# Mutating a helical minibinder against an M67 family peptidase

The starting design was a 63-residue helical minibinder, set against an M67 family peptidase from Candidatus Bathyarchaeota mainly through its first helix.

Target sequence: MLVINKADLEKIVSHAARGFPNEVCGILTGRRRRGAKLVEGVHEITNVLSSPFRYEMDPEEQLRVFEEAEAKSLEVLGFYHSHPYSDASPSAVDRSLASYRGLSYVIYSIPTKSVASFVWNGESFEAEEVRVVAGNRNRLFPLEK

Starting binder: MKASGVSEEVVERLIRIFFRLHREEVRAAVEAGDEEKLKSMLRSLGIRPDSPLFRRFYEELRR

Co-folded model of the target and the binder:
């Protein structure tokens, strides 16, 4: 389960709107608690491809986020990107990046205004529940169900 | 854009940090001799797993 407060989800949505018609991307950082991923940081990353159908993260920006997370004892929880013209289903390219169990691959679809998250199980993407909360993610109660 | 369009220094630092952030998973894969697991983790960063850089890190981790 991925837990994200409303303000952080709105950062992803705003980023997608600003980057339209190109895909945008970024990194999610935070903590794991009782099997839930608690998002504490949304980090916008430049998509170096300038493409509405593909993304590739700027590696220097990616490195800076990884270094910052390590310095704060936070985990990299996963990544996000937008689909300017399609639903929130993973593409073949998205599947090619899915190689590590436990990372969240979050997709925001502009045309459907929906967010979905996926976790690689070693064979395919499995949908991951996204829980949106009002500001106080540390007081989230239903982490198990 | 491919990993070859990125500074090799940046790629090396990304690999080292990513492995440190996933230290338990990396240790388990090394102890099991599971190179494919380690290569798959690098794919999530967009890094080619067949590079000499991977081989060097794998041998370093086994020590």
């Amino acid at each position: 389960m991925l837990v994200i407060n409303k303000a952080d989800l709105e950062k992803i949505v705003s980023h997608a709107a600003r980057g339209f018609p190109n895909e945008v991307c970024g990194i999610l950082t935070g903590r794991r608690r009782r099997g839930a991923k608690l998002v504490e940081g949304v980090h916008e990353i430049t998509n170096v491809l300038s493409s509405p159908f593909r993304y590739e993260m700027d590696p220097e920006e990616q490195l800076r986020v990884f270094e910052e997370a390590e310095a704060k004892s936070l985990e990299v929880l996963g990544f996000y990107h937008s689909h300017p013209y399609s639903d929130a289903s993973p593409s073949a390219v998205d599947r090619s990046l899915a190689s590590y169990r436990g990372l969240s691959y979050v997709i925001y679809s502009i045309p459907t205004k929906s967010v979905a998250s996926f976790v690689w199980n070693g064979e395919s993407f499995e949908a991951e529940e996204v829980r949106v909360v009002a500001g106080n993610r540390n007081r989230l109660f239903p982490l198990e169900k | 854009m491919k990993a070859s369009g990125v500074s090799e220094e940046v790629v090396e630092r990304l690999i080292r940090i990513f492995f440190r952030l996933h230290r338990e998973e990396v240790r388990a894969a090394v102890e099991a001799g599971d190179e494919e697991k380690l290569k798959s983790m690098l794919r999530s960063l967009g890094i080619r797993p067949d590079s000499p850089l991977f081989r060097r890190f794998y041998e370093e981790l086994r020590r």

Binder V6, V10, L14, I17, F18 and L21 formed a hydrophobic stripe along the target helix carrying P59, L63 and F66. Beside it, binder R13 and R20 made salt bridges to target E67 and E70. Binder H22, E25, S40 and M41 gathered around a second patch, target S99 and Y100, while binder L45 reached target F66 from helix 2.

All structures and binding effects here were computed, not measured. Each variant was built on and compared with the reference, meaning the best design so far.

## S44A

Predicted affinity was essentially unchanged. Binder S44, in helix 2, had only grazed target F79, L97, S99, L103 and Y105, so its hydroxyl probably contributed little. The variant could not be placed reliably, leaving the alanine's contacts unknown, and the starting design remained the reference.

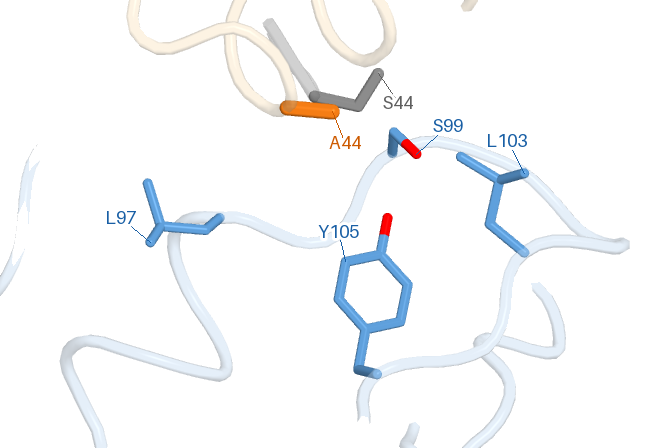
S44A near target L97, S99, L103 and Y105, with the old side chain in gray, the new one in orange and target residues in blue. Dashes in these pictures mark polar contacts in a single prediction; the text counts only contacts that most of the models share.

## A3F/V6M

This pair was predicted to strengthen binding. Both positions lay in the binder's N-terminal loop, where residue 3 made no lasting target contact before or after, and M6 rested on target P59 as valine had.

The binder also shifted. Its V10, F18 and L21 picked up target L63, S99 and Y100, respectively, while its I17, F18 and L21 let go of target E67, F66 and E70. The longer, more flexible methionine may have allowed a better fit, but neither mutation was tested alone. This variant became the reference.

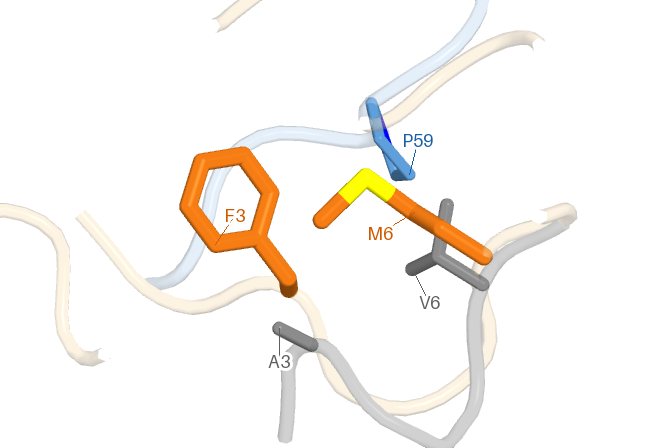
V6M and A3F, shown with target P59.

## L45I

Predicted affinity was lower. In the reference, binder L45 only brushed target S99, whereas I45 packed against target F66 and F79 and hydrogen-bonded through its backbone to Q62.

The accompanying shift restored the helix 1 contacts with target F66, E67 and E70, but took binder F18 off target S99, L21 off Y100, and H22 out of a hydrogen bond to the R101 backbone. Those losses may have outweighed the gains in this background, and the mutation was not kept.

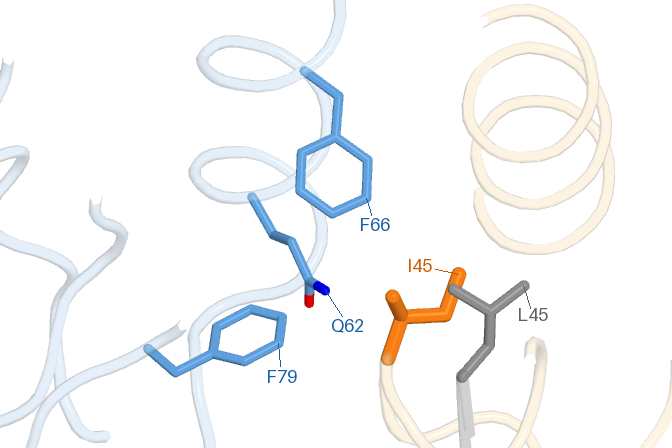
L45I with target Q62, F66 and F79, the old binder overlaid on the new pose.

## H22R/R48D

These mutations were predicted to weaken binding greatly. Binder H22, in helix 1, had packed against target Y100 and R101 and hydrogen-bonded to the R101 backbone, while binder loop residue R48 had no stable partner on the target.

No dependable pose emerged, so the contacts could not show whether the longer side chain at 22, the charge reversal at 48 or both were responsible. The reference stood.

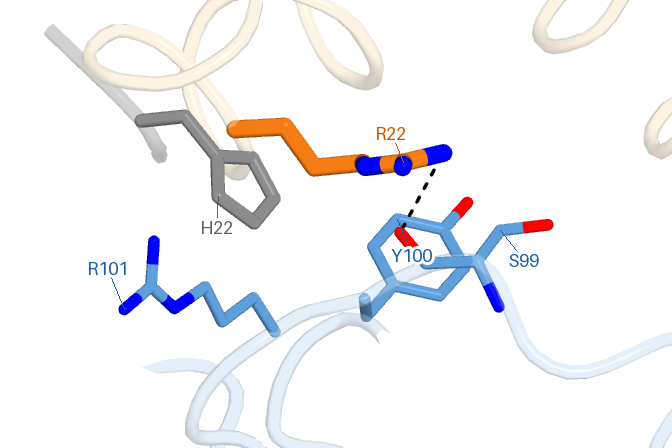
H22R beside target S99, Y100 and R101.

## E31A

This mutation made no appreciable difference to predicted binding. Neither glutamate nor alanine at this helix 1 position engaged the target, consistent with a charge that mattered little to the interface. The reference kept E31.

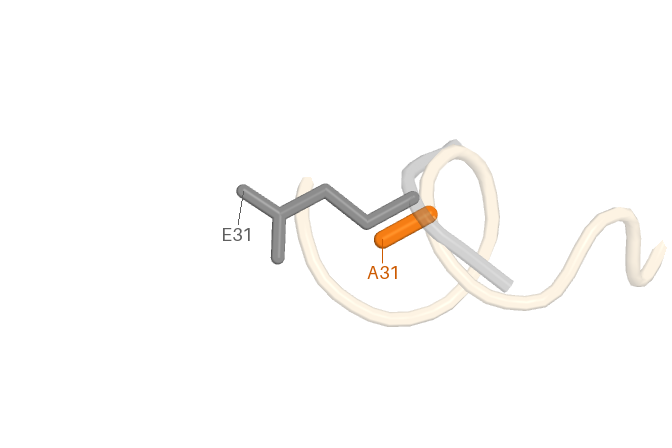
E31A, with no target residue near enough to draw.

## R13Y/I17L/R20E/S44E

The combination was predicted to weaken binding. It removed the salt bridges from binder R13 and R20 to target E67 and E70, and the binder adopted a different pose. Its Y13 lay against target Q62, F66, F79 and Y100, hydrogen-bonding to Q62, while residue 17 moved from target F66 to P59, Q62 and L63.

Binder E20 ended up on target P59 and near the like charge of E56, and binder E44 held no contact. A more acidic binder face probably suited this acidic helix poorly. Nothing was carried forward.

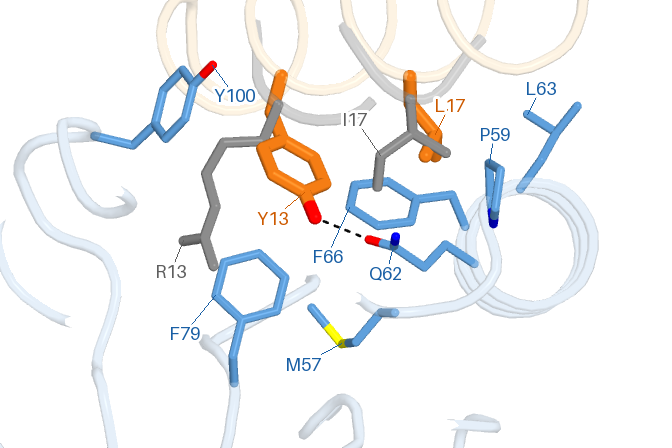
R13Y and I17L with target residues including P59, Q62, L63, F66 and Y100, the old binder overlaid on the new pose.

## K2E/V10A/L14R/R20E

Predicted affinity fell sharply. Binder V10 had covered target P59, E60 and L63, and binder L14 had nestled among P59, Q62, L63 and F66. Binder R20 had paired with target E70, while K2 made no steady contact.

Alanine would cover less surface, arginine would bring charge into a largely nonpolar site, and glutamate would repel E70. Any of these could have hurt, though the variant gave no trustworthy pose to check. The reference was retained.

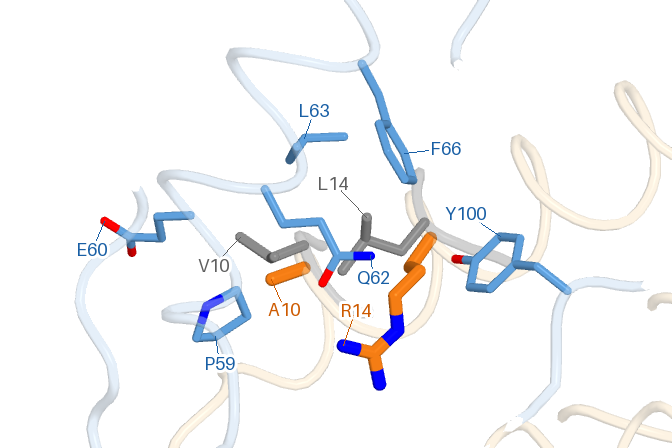
L14R and V10A overlaid on the earlier pose, with target residues including P59, Q62, L63 and F66.

## I17V/H22R/S44A/L45I

Predicted affinity was much higher, and this variant became the reference. Where binder I17 had touched only target F66, the smaller V17 met F66, E67 and E70. Binder R22 exchanged histidine's contacts for hydrogen bonds to target Y100 and the backbones of V76 and G102, despite the nearby positive charge of target R32. Arginine's reach and multiple donors suit such backbone sites.

In helix 2, A44 settled on target Y100, and I45 packed against F66 with a backbone hydrogen bond to Q62. Both positions had previously just skimmed target S99. As the binder shifted, its F18 and L21 gained target F66 and L21 also gained E70, while its V10, F18 and L21 lost L63, S99 and Y100, respectively.

S44A had been neutral, L45I unfavorable and H22R part of an unfavorable pair. The mutations may therefore have depended on one another, although I17V was never tested separately.

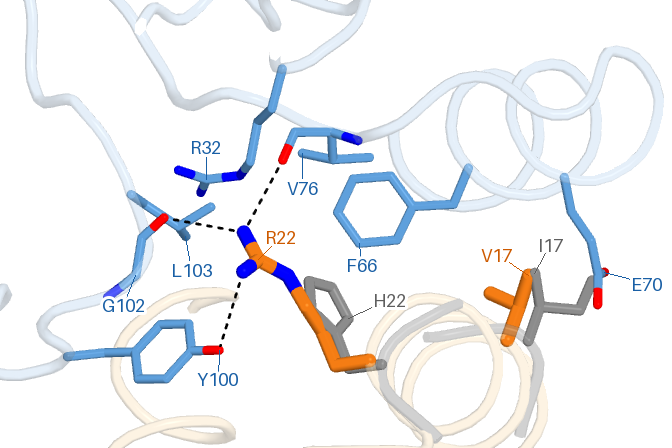
H22R and I17V with target residues including R32, F66, V76, Y100 and G102, the old binder overlaid on the new pose.

## E25N/I45V

A large drop in predicted affinity followed. Binder E25 had packed against target Y100 and hydrogen-bonded to it, and binder I45 had leaned on target F66. Both replacements were shorter and might have fallen short of these rings, but the variant's placement was too uncertain to tell. Neither was adopted.

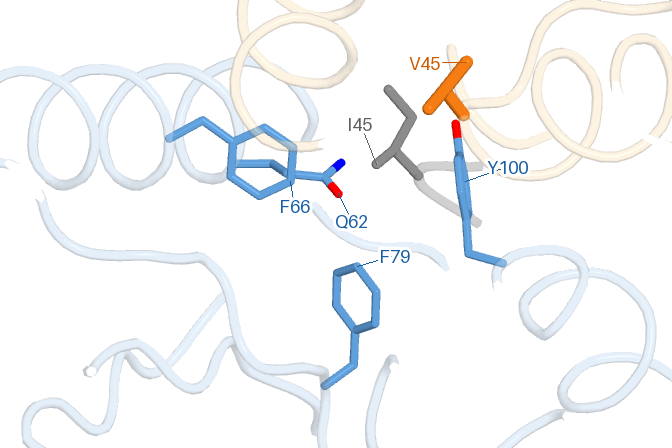
I45V with target Q62, F66, F79 and Y100.

## R13Y/F18Y/L21I/S40Y

This set was predicted to weaken binding severely, so the reference stayed. The binder sat differently, with Y13 trading arginine's salt bridge to target E67 for Q62, F66, F79 and Y100. Binder residue 18 left target F66 and Y100 and merely grazed L63, residue 21 moved from F66 and E70 to P59, E60 and L63, and residue 40 lost Y100.

Both variants containing R13Y put the tyrosine in the same site. This suggested that it drew helix 1 out of register, though other mutations accompanied it each time.

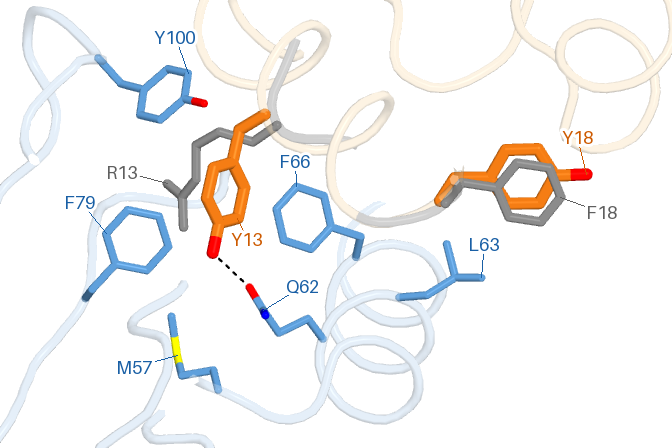
R13Y and F18Y with target residues including Q62, L63, F66, F79 and Y100, the old binder overlaid on the new pose.

## F18S/S40E/M41Y/R43K

Binding was predicted to be far weaker. Binder F18 had bridged target F66 and Y100, whereas S18 offered only a hydrogen bond to Y100. Binder positions 40 and 41 lost their packing against Y100, and position 43 its light touch on target L97 and S99.

The pose shifted too, bringing binder L21 onto target Y100 but pulling V10 off P59 and V17 off E67 and E70. Reduced nonpolar cover over the target's rings was a plausible cause. The variant was dropped.

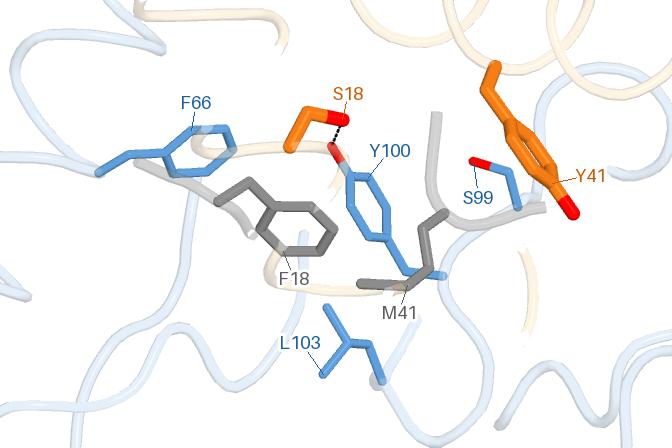
F18S and M41Y with target F66, S99, Y100 and L103.

## S40A/R63Q

Predicted affinity stayed about level. Binder A40 packed against target Y100 as serine had, and the binder's last residue had no persistent target contact in either form. The reference did not change.

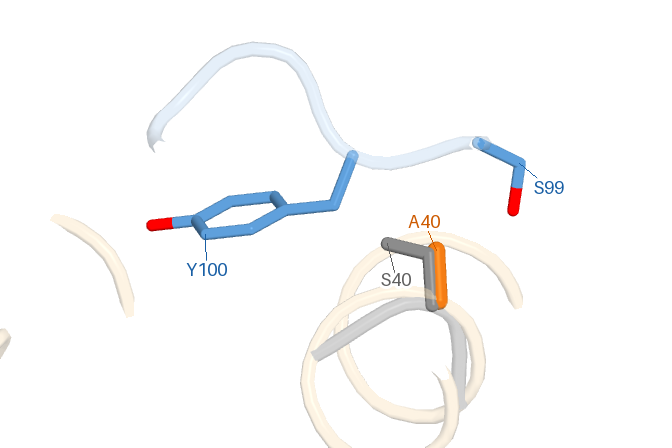
S40A from the S40A/R63Q variant, with target S99 and Y100.

## S40A

On its own, S40A also left predicted binding much the same. Here binder A40 only lightly touched target S99 and Y100, where serine had packed against Y100. Both results suggested that the hydroxyl was dispensable, but the reference kept S40.

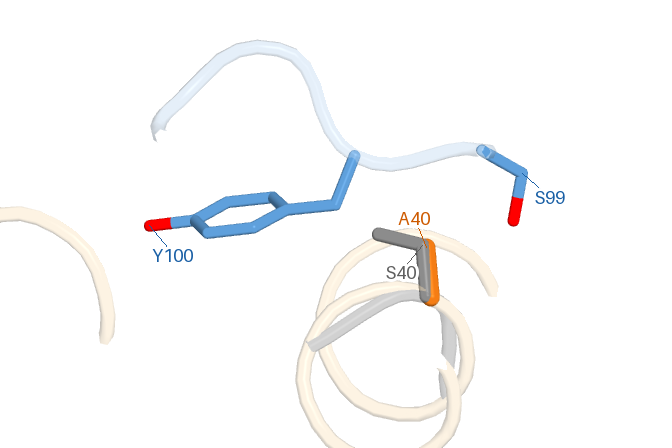
S40A beside target S99 and Y100.

## M1P/R43K

No clear change in affinity was predicted. Binder residue 1 remained uninvolved with the target. In helix 2, K43 hydrogen-bonded to the target S96 backbone and packed against L97, which arginine had only brushed. Such peripheral contacts may barely repay the cost of desolvating and ordering a lysine. Neither mutation was kept.

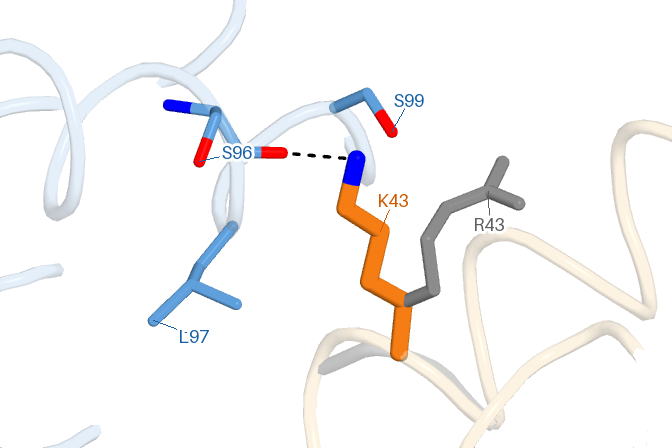
R43K with target S96, L97 and S99.

## F57I

This mutation was predicted to strengthen binding and joined the reference. Binder position 57, in helix 3, made no sustained target contact with either side chain, so the contacts did not explain the gain. An effect on the binder's own packing was one possibility.

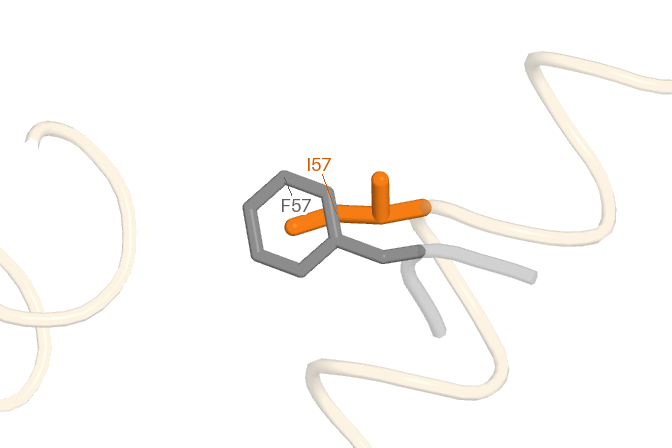
F57I, with no target residue close enough to show.

## K2N/F3L/R22T/K37R

Predicted affinity was far lower, and the reference was retained. Binder K2 and F3 had no regular target partners, but R22 had hydrogen-bonded to target V76, Y100 and G102, and K37 had packed against Y100 from helix 2.

Threonine is too short to reproduce arginine's network, making R22T a reasonable suspect. Without a reliable pose or a single mutant, that remained an inference.

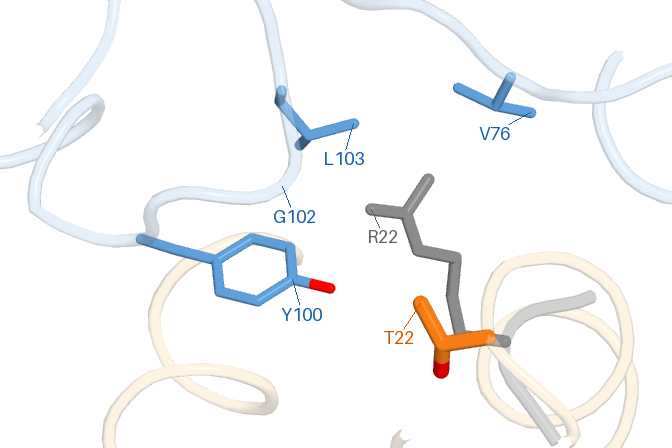
R22T overlaid on the earlier pose, with target V76, Y100, G102 and L103.

## The final design and what the predictions favored

The best design was A3F/V6M/I17V/H22R/S44A/L45I/F57I, with a confidently modelled interface and much higher predicted affinity than the start.

Final binder: MKFSGMSEEVVERLIRVFFRLRREEVRAAVEAGDEEKLKSMLRAIGIRPDSPLFRRIYEELRR

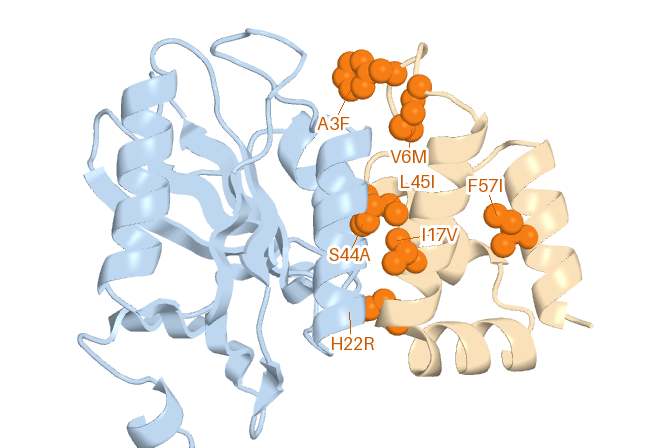
The final complex, with the target in pale blue, the binder in pale orange and side chains that differ from the start as orange spheres.

The predictions favored continuous nonpolar cover from target P59 and L63 across F66 to Y100. Binder M6, V10 and L14 covered the first stretch, V17, L21 and I45 surrounded F66, aromatic F18 spanned both rings, and K37, M41 and the small A44 lay against Y100. Long polar side chains bordered this core: binder R13 and R20 for target E67 and E70, R22 for the V76 and G102 backbones, and E25 for Y100. Binder positions 31, 40 and 43 tolerated the modest changes E31A, S40A and R43K.

The predictions disfavored combinations that put charge at binder position 14, acid at 20 or tyrosine at 13, or that shortened the side chains at 10, 18, 22, 25 or 45. They favored R22 and I45 only in the company of V17 and A44, so those residues are best carried over as a set.